The target is the cytidine and deoxycytidylate deaminase zinc-binding region from Paenibacillus.

Target sequence: MMYIEEVLKLAVELADENEQSGRGGRYGAVLMMNGIIIATGTNDVTRNCDPTAHAEIQAIRTACHTLKITELKDCEMYASDEPCPMCMSAIRWSGINRIYYARPSEPGFQTEWNERAVFASLHPME

Starting minibinder sequence: SFLERLERRVRRLVRGFRSREAAALIVRAMEMIREAGDLLLLERLAAFSGLRALERLRRRGEISERQYRDTADVLRQAEDRADREIERRRR

Predicted starting complex, target first:
Amino acid sequence: MMYIEEVLKLAVELADENEQSGRGGRYGAVLMMNGIIIATGTNDVTRNCDPTAHAEIQAIRTACHTLKITELKDCEMYASDEPCPMCMSAIRWSGINRIYYARPSEPGFQTEWNERAVFASLHPME
Amino acid sequence: SFLERLERRVRRLVRGFRSREAAALIVRAMEMIREAGDLLLLERLAAFSGLRALERLRRRGEISERQYRDTADVLRQAEDRADREIERRRR
Repeated sequence: MMYIEEVLKLAVELADENEQSGRGGRYGAVLMMNGIIIATGTNDVTRNCDPTAHAEIQAIRTACHTLKITELKDCEMYASDEPCPMCMSAIRWSGINRIYYARPSEPGFQTEWNERAVFASLHPME
Repeated sequence: SFLERLERRVRRLVRGFRSREAAALIVRAMEMIREAGDLLLLERLAAFSGLRALERLRRRGEISERQYRDTADVLRQAEDRADREIERRRR
């Protein structure tokens, strides 16, 4: 069974809940290692007073801190939105094998420098 | 609580695993389930991902059939709880 779409749905749900609760922007991320969900992230820029606290960055930080590791090989990331250049660099730097995202960036943004990024449109929901 | 009790059972059960990395990942799946709060999709998917990981460990001979059954039973209870609540909210 293909679960990429379900995990992307989770990332989108995290984004929506984050925005609806007022905690931050509509961005969510899920990090999987060897097929196990090991961390999530949401936009905490305002809440943490940290301009780099994007969902993807937060997921990376949480996974590394919790598991006491500094490399995320054998990991895949699932984001609600196409990662910005900062987050794509962090994803590469950490060694993450692949990034899936549900919503492409706004017109004018390009992700051509990273073959690891895969756009995956969500299937119709029940 | 129910999920805290399940987490304690998982922590005890994985002590018998040969691989410390595998044990840590199964524990992490249970931690994600407990930490999910009201995010029922996270509970369900974390439980599902843990169950798939246990199947791989069994197929590779890294855990016994008994270890698989006992640990999977715990994760399945968490998945079933999430599924029941998801269905309740859809009504």

All structures here are computed, and the effect of each substitution is inferred from those predictions rather than measured.

Q: The first variant changes binder Ile33 to Met, Leu39 to Asn and Leu42 to Arg. Ile33 has no stable target contact, Leu39 rests on target Leu14, and Leu42 meets target Leu10, Ile37 and Thr40. What happens?

A: Predicted binding is greatly reduced, and the binder cannot be placed reliably. Burying a charged arginine in a largely hydrophobic patch is a plausible cause, though untested alone. The starting design remains the running best.

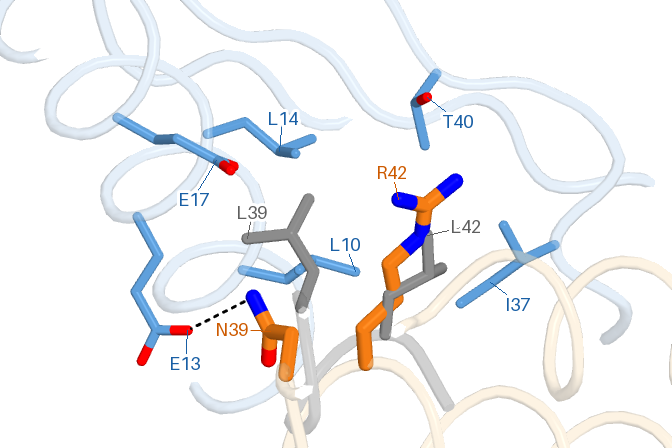
Binder Leu42 to Arg and Leu39 to Asn beside target Leu10, Leu14, Ile37 and Thr40, with old side chains gray, new ones orange and target residues blue. Here and below, any dashes link polar atoms that lie close in one sampled model; the discussion ignores those that don't recur across predictions.

Q: Binder Leu39 lies on target Leu14, Leu41 on target Lys9, Leu10 and Glu13, and Phe48 on target Tyr3. What comes of Leu39 to Met, Leu41 to Arg and Phe48 to Leu?

A: Predicted binding is improved, and all three substitutions enter the running best. Met39 reaches target Glu13 as well as Leu14. Arg41 forms salt bridges with target Glu6 and Glu13 while still lying against Lys9 and Leu10, and Leu48 only grazes Tyr3. Arginine suits this acidic stretch, but the gain belongs to the substitutions as a set.

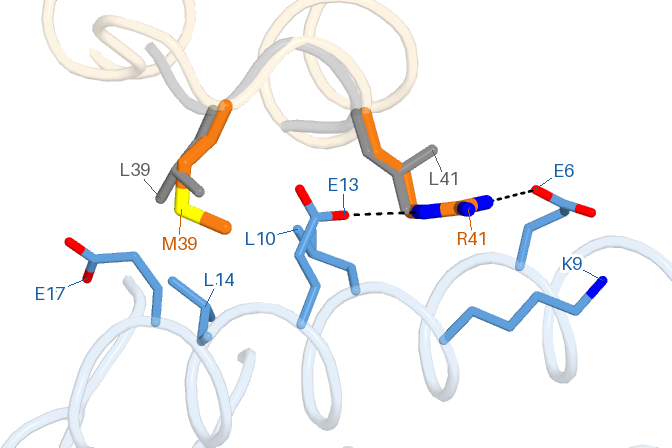
Leu41 to Arg and Leu39 to Met, near target Glu6, Lys9, Leu10, Glu13 and Leu14.

Q: How does the binder take Ala29 to Lys, Leu45 to Phe and Arg56 to Ile? Ala29 brushes target Ile36 and Ile37, Leu45 contacts target Glu6, Val7 and Leu10, and Arg56 hydrogen-bonds to the backbone of target Asn34.

A: The calculation strongly disfavors this variant and finds no dependable arrangement. Lysine beside the target's isoleucines, crowding by phenylalanine or the loss of arginine's hydrogen bond could each contribute.

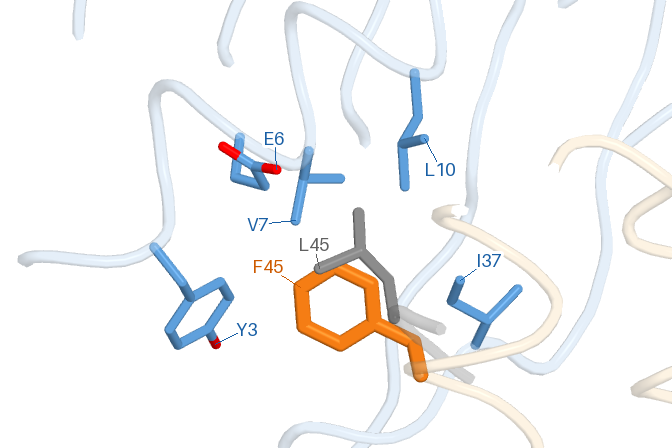
Leu45 to Phe, near target Tyr3, Glu6, Val7 and Leu10.

Q: Binder Ile26 skims target Ile36, Arg41 pairs with target Glu6 and Glu13, and Arg52 leans on target Tyr3. What follows from Ile26 to Gln, Arg41 to Lys and Arg52 to Lys?

A: Predicted binding falls sharply, leaving no trustworthy model of the complex. Both lysines preserve the positive charge, so charge alone seems insufficient to hold the interface. The responsible substitution cannot be identified.

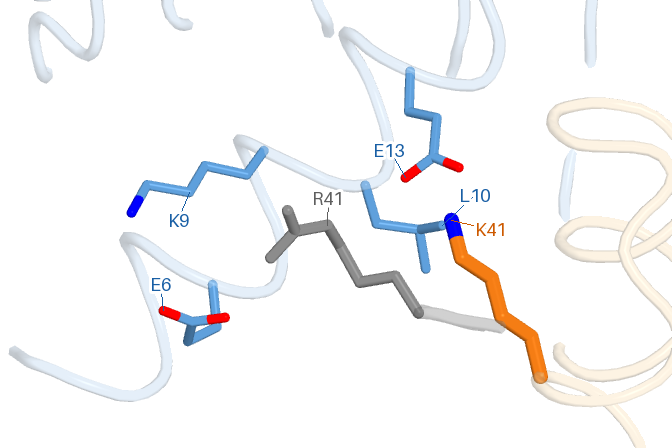
Arg41 to Lys, laid onto the earlier design's pose, with target Glu6, Lys9, Leu10 and Glu13.

Q: What about binder Met32 to Trp with Leu42 to Phe? Met32 covers target Ile37, Ile38 and Ala39, while Leu42 meets target Leu10, Ile37 and Thr40.

A: The pair is predicted to be very harmful. Trp32 adds target Thr40, and Phe42 trades Ile37 for Leu14, but the binder shifts. Its Arg28 loses hold of target Ile38, and its Leu25 leaves target Met33. The rings probably need more room than this part of the interface offers.

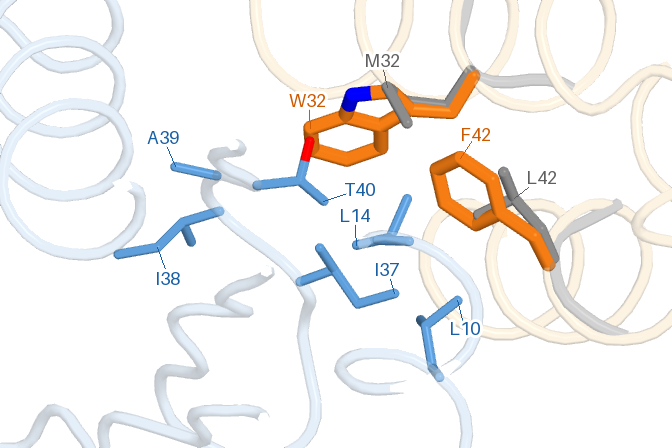
Met32 to Trp and Leu42 to Phe, with the old binder laid onto the new pose, near target Leu10, Leu14 and Ile37 through Thr40.

Q: Binder Arg28 hydrogen-bonds to the backbone of target Ile38 and lies against Ile38, Thr66 and Leu67. Binder Ala53 touches target Ile36. How do Arg28 to Tyr and Ala53 to Leu fare?

A: Predicted binding is much reduced. Tyr28 retains only target Leu67, and although Leu53 still meets Ile36, binder Ser49 loses its hydrogen bond to the backbone of target Ile37. Losing these bonds to the target strand likely outweighs new contacts elsewhere, including one between binder Glu21 and target Asn34.

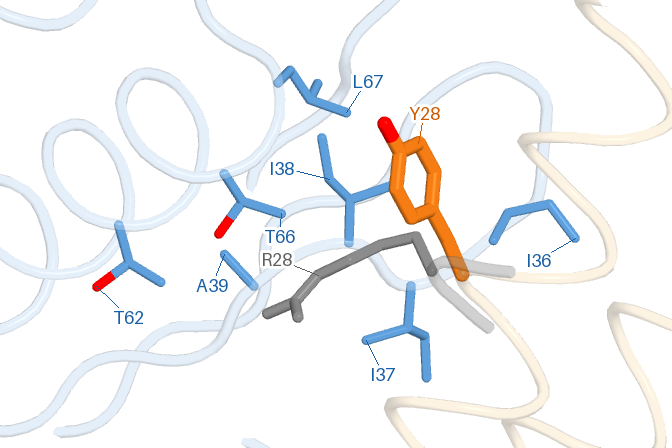
Arg28 to Tyr, near target Ile38, Thr66 and Leu67.

Q: Next come binder Leu25 to Phe and Arg56 to Lys. Leu25 sits against target Met33 and Ile36, and Arg56 bonds to the backbone of target Asn34. What is the effect?

A: This variant is disfavored by the calculation. Lys56 keeps the hydrogen bond, while Phe25 contacts target Met33, Ile38 and Leu67. Binder Arg28 no longer nestles against those last two residues, suggesting that the ring competes for its space.

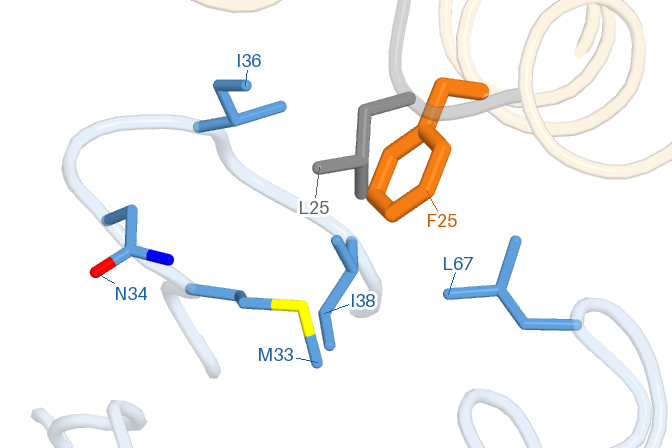
Leu25 to Phe, near target Met33, Ile36, Ile38 and Leu67.

Q: Binder Glu43 has no lasting target contact, and Ala53 rests on target Ile36. Where do Glu43 to Arg and Ala53 to Gly lead?

A: The calculation favors them, and both join the running best. Arg43 makes no lasting contact either, Gly53 only brushes Ile36, and binder Leu42 lets go of target Ile37. The contacts do not explain the gain. Glycine may let the helix settle closer, or arginine may complement the target's overall negative charge.

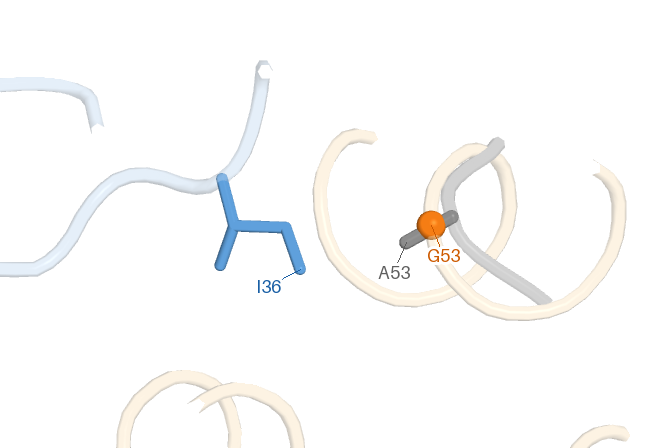
Ala53 to Gly, beside target Ile36.

Q: What results from binder Arg28 to Met and Met32 to Tyr? Arg28 bonds to the target's Ile38 backbone and touches Ile38, Thr66 and Leu67, while Met32 spans target Ile37 through Ala39.

A: A large drop in predicted binding results. Met28 still touches target Ile38 and Thr66, but its side chain cannot donate the hydrogen bond. Tyr32 leaves Ile38 and bonds to the backbone of target Thr40, which binder Leu42 no longer contacts. The new bond apparently cannot repay these losses.

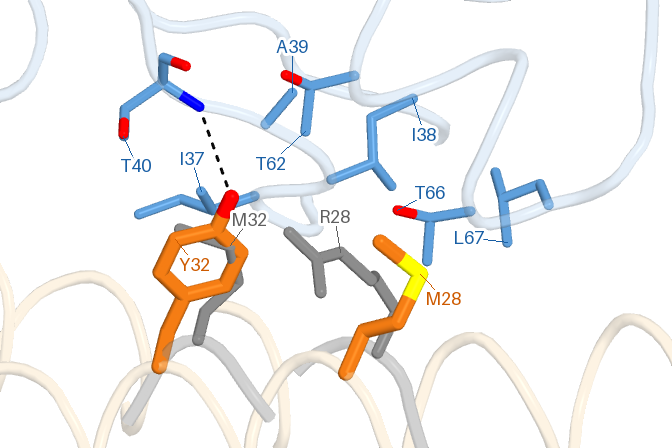
Arg28 to Met and Met32 to Tyr, near target Ile37 through Thr40, Thr66 and Leu67.

Q: Binder Met30 has no persistent target contact, Met39 touches target Glu13 and Leu14, and Arg41 bridges target Glu6 and Glu13. What do Met30 to Tyr, Met39 to Asn and Arg41 to Leu do?

A: Predicted binding is essentially unchanged, and the running best stands. Tyr30 stays off the target, and Asn39 makes only glancing contacts. Leu41 lies against target Lys9, Leu10 and Glu13, while binder Leu48 engages target Tyr3. The salt bridges seem dispensable, and tolerance of Asn39 here adds to the suspicion on Arg42 in the first variant.

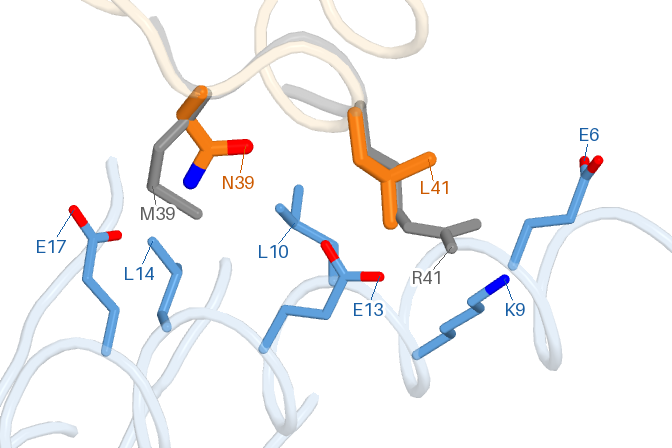
Arg41 to Leu and Met39 to Asn, near target Glu6, Leu10, Glu13 and Leu14.

Q: Suppose Met32 to Tyr is paired with Ala24 to Val. Binder Met32 covers target Ile37 through Ala39, and Ala24 just reaches target Leu67. What then?

A: The pairing is predicted to do considerable harm. Val24 remains marginal, while Tyr32 bonds to the backbone of target Thr40 and abandons both Ile37 and Ile38. Binder Leu42 again loses Thr40. The recurring pattern points to tyrosine fitting this strand less well than flexible methionine.

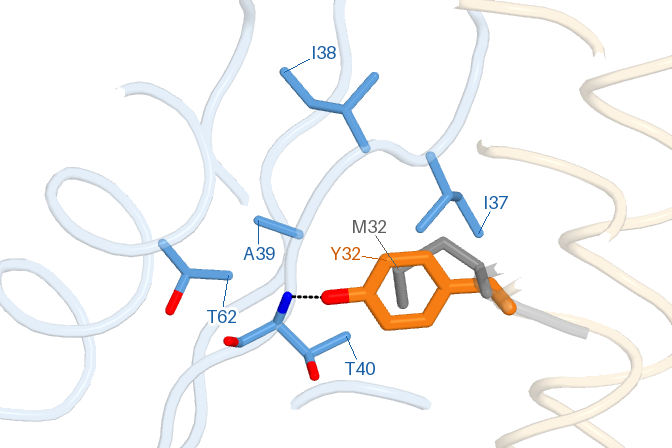
Met32 to Tyr, near target Ile37, Ile38, Ala39 and Thr40.

Q: Binder Glu21 holds no consistent target contact, Met32 lies along target Ile37 through Ala39, and Leu45 meets target Glu6 and Leu10. How do Glu21 to Asp, Met32 to Gln and Leu45 to Trp perform?

A: They greatly reduce predicted binding. Asp21 stays clear, Gln32 keeps methionine's partners, and Trp45 adds target Tyr3. Binder Arg41, however, loses target Glu6, Lys9 and Leu10. Tryptophan may crowd its neighbor, and glutamine's polar amide may be costly to bury against isoleucines.

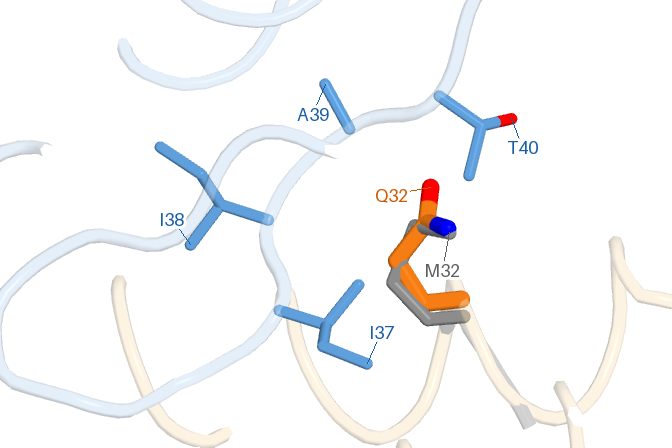
Met32 to Gln, near target Ile37 through Thr40.

Q: Binder Ala29 lightly touches target Ile36 and Ile37, and Gly50 skims Ile36. What is the result of Ala29 to Met and Gly50 to Trp?

A: The calculation weighs heavily against them. Neither new side chain finds a stable target contact. The small originals probably allow the binder's helices to approach the strand closely, so light contact need not mean spare room.

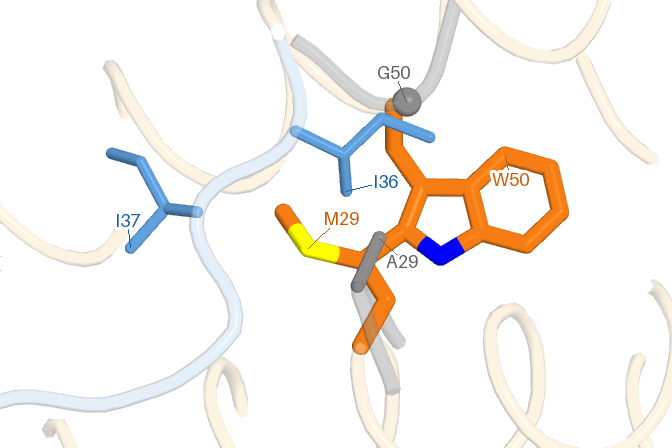
Gly50 to Trp and Ala29 to Met, beside target Ile36 and Ile37.

Q: And binder Ala46 to Phe with Gly53 to Ser? Ala46 grazes target Ile37, and Gly53 grazes target Ile36.

A: Predicted binding is far lower, with no credible placement of the binder. A clash from phenylalanine is the likelier cause, since position 53 accommodated alanine in earlier designs, but serine may contribute.

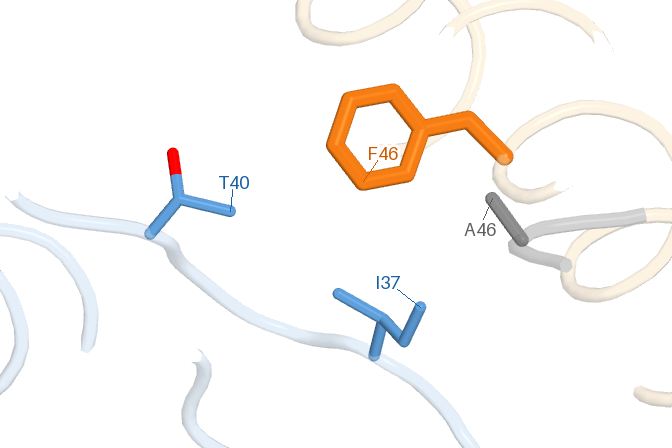
Ala46 to Phe, near target Ile37 and Thr40.

Q: Binder Glu7 makes no regular target contact, while Arg41 pairs with target Glu6 and Glu13 and lies over Lys9 and Leu10. What happens with Glu7 to Ala and Arg41 to Leu?

A: These are predicted to be harmless, though they are not carried forward. Ala7 stays away from the interface, Leu41 keeps target Lys9 and Leu10, and binder Leu25 picks up target Ile36. Nonpolar contact at position 41 appears to serve about as well as arginine's charge pairing.

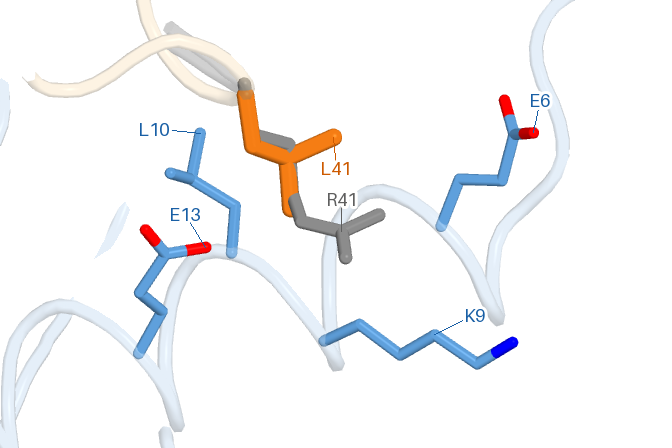
Arg41 to Leu, near target Glu6, Lys9, Leu10 and Glu13.

Q: Binder Arg28 bonds to the target's Ile38 backbone and extends to Thr66 and Leu67, while Leu45 touches target Glu6 and Leu10. How do Arg28 to Gln and Leu45 to Val compare?

A: Predicted binding is reduced. Gln28 preserves the hydrogen bond but misses target Thr66 and Leu67, and Val45 keeps only Leu10. Binder Met32, Met39 and Leu42 also shed contacts. The shorter side chains probably leave the interface underfilled.

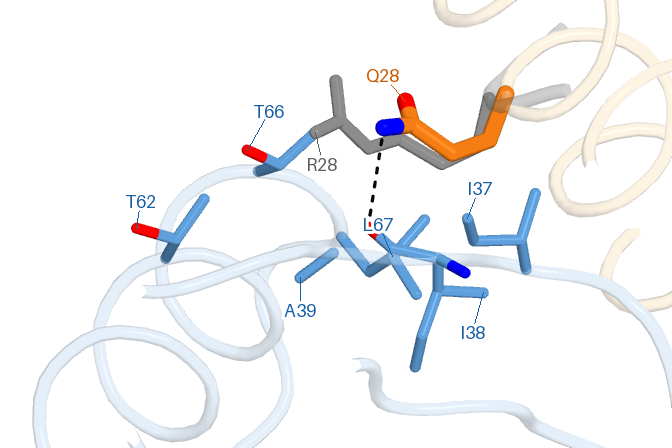
Arg28 to Gln, near target Ile38, Thr66 and Leu67.

Q: What follows binder Met39 to Val, Gly50 to Lys and Arg52 to Lys? Met39 contacts target Glu13 and Leu14, Gly50 brushes target Ile36, and Arg52 both rests on and hydrogen-bonds to target Tyr3.

A: The variant is strongly disfavored, and its position on the target is unresolved. Lys50 may not fit beside target Ile36, and Lys52 lacks arginine's flat group for lying against Tyr3. Neither explanation is tested separately.

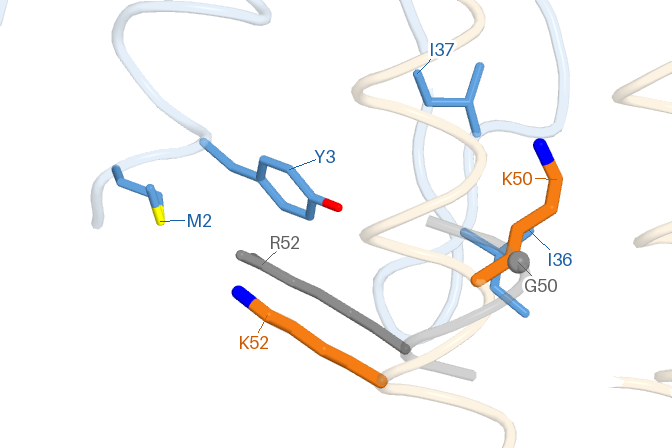
Arg52 to Lys and Gly50 to Lys, laid onto the earlier design's pose, near target Tyr3, Ile36 and Ile37.

Q: Binder Leu25 meets target Met33, Arg28 holds target Ile38, Thr66 and Leu67, and Met32 covers target Ile37 through Ala39. What of Leu25 to Gln, Arg28 to Gln and Met32 to Phe?

A: Predicted binding drops steeply, and no reliable complex emerges. Added polarity at 25, shorter reach at 28 and a rigid ring at 32 could together undo the second helix's fit against the target.

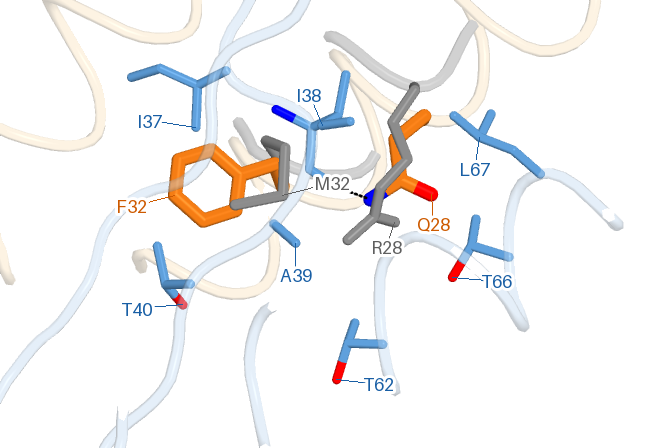
Arg28 to Gln and Met32 to Phe, near target Ile37 through Thr40, Thr66 and Leu67.

Q: Binder Met39 lies against target Glu13 and Leu14, and Arg41 pairs with target Glu6 and Glu13. What do Met39 to His and Arg41 to Leu bring?

A: Predicted binding stays about level, so the running best is retained. His39 exchanges methionine's contacts for a hydrogen bond to target Glu17, and Leu41 rests on Lys9, Leu10 and Glu13. This edge of the interface seems to accept either polar or nonpolar interactions.

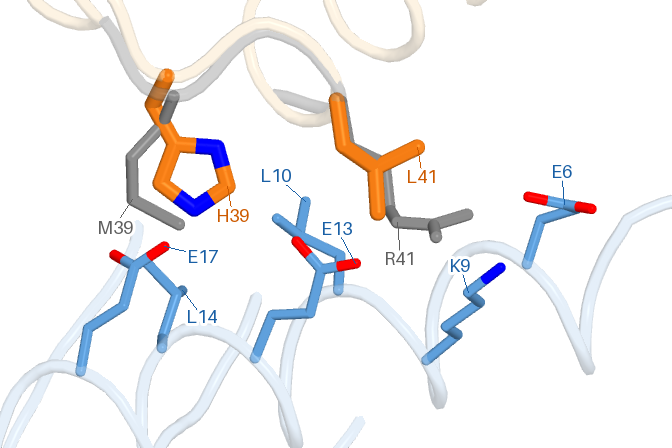
Arg41 to Leu and Met39 to His, near target Lys9, Leu10, Glu13 and Glu17.

The overall best design carries Leu39 to Met, Leu41 to Arg, Glu43 to Arg, Phe48 to Leu and Ala53 to Gly. Its interface is confidently modelled, and its predicted binding is far better than the starting design's.

Final sequence: SFLERLERRVRRLVRGFRSREAAALIVRAMEMIREAGDMLRLRRLAALSGLRGLERLRRRGEISERQYRDTADVLRQAEDRADREIERRRR

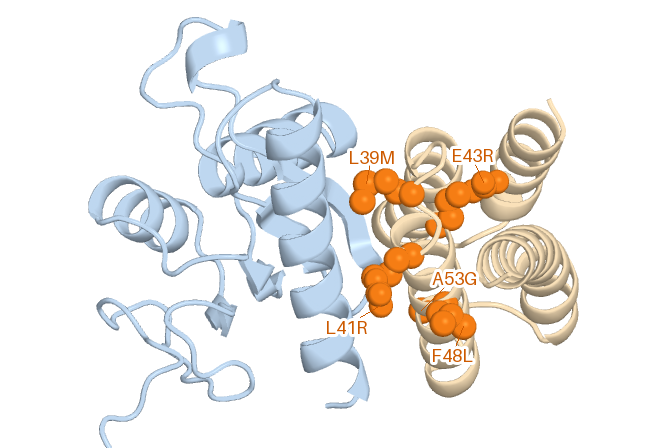
The final complex, with the target pale blue, the binder pale orange and side chains that differ from the start as orange spheres.

The predictions favor a binder that fits closely over the target's Ile36 to Thr40 strand and the helix bearing Leu10. On the binder's second helix, they favor leucine at 25 against target Met33, flexible methionine at 32 over Ile37 through Ala39, and arginine at 28, which both bonds to the Ile38 backbone and reaches Thr66 and Leu67. On the third helix, the favored design places leucines at 42 and 45 on target Leu10, Ser49 at the Ile37 backbone and Arg52 against Tyr3.

Small residues appear preferable at binder positions 29, 46, 50 and 53. There is more freedom at 39, where methionine, asparagine and histidine fare similarly, and at 41, where arginine or leucine serves. Because the substitutions came in groups, individual preferences remain inferences. The calculations chiefly argue against aromatic rings at 25, 28, 32, 42 and 45, buried charge at 42, and added bulk where the binder passes close to target Ile36 and Ile37.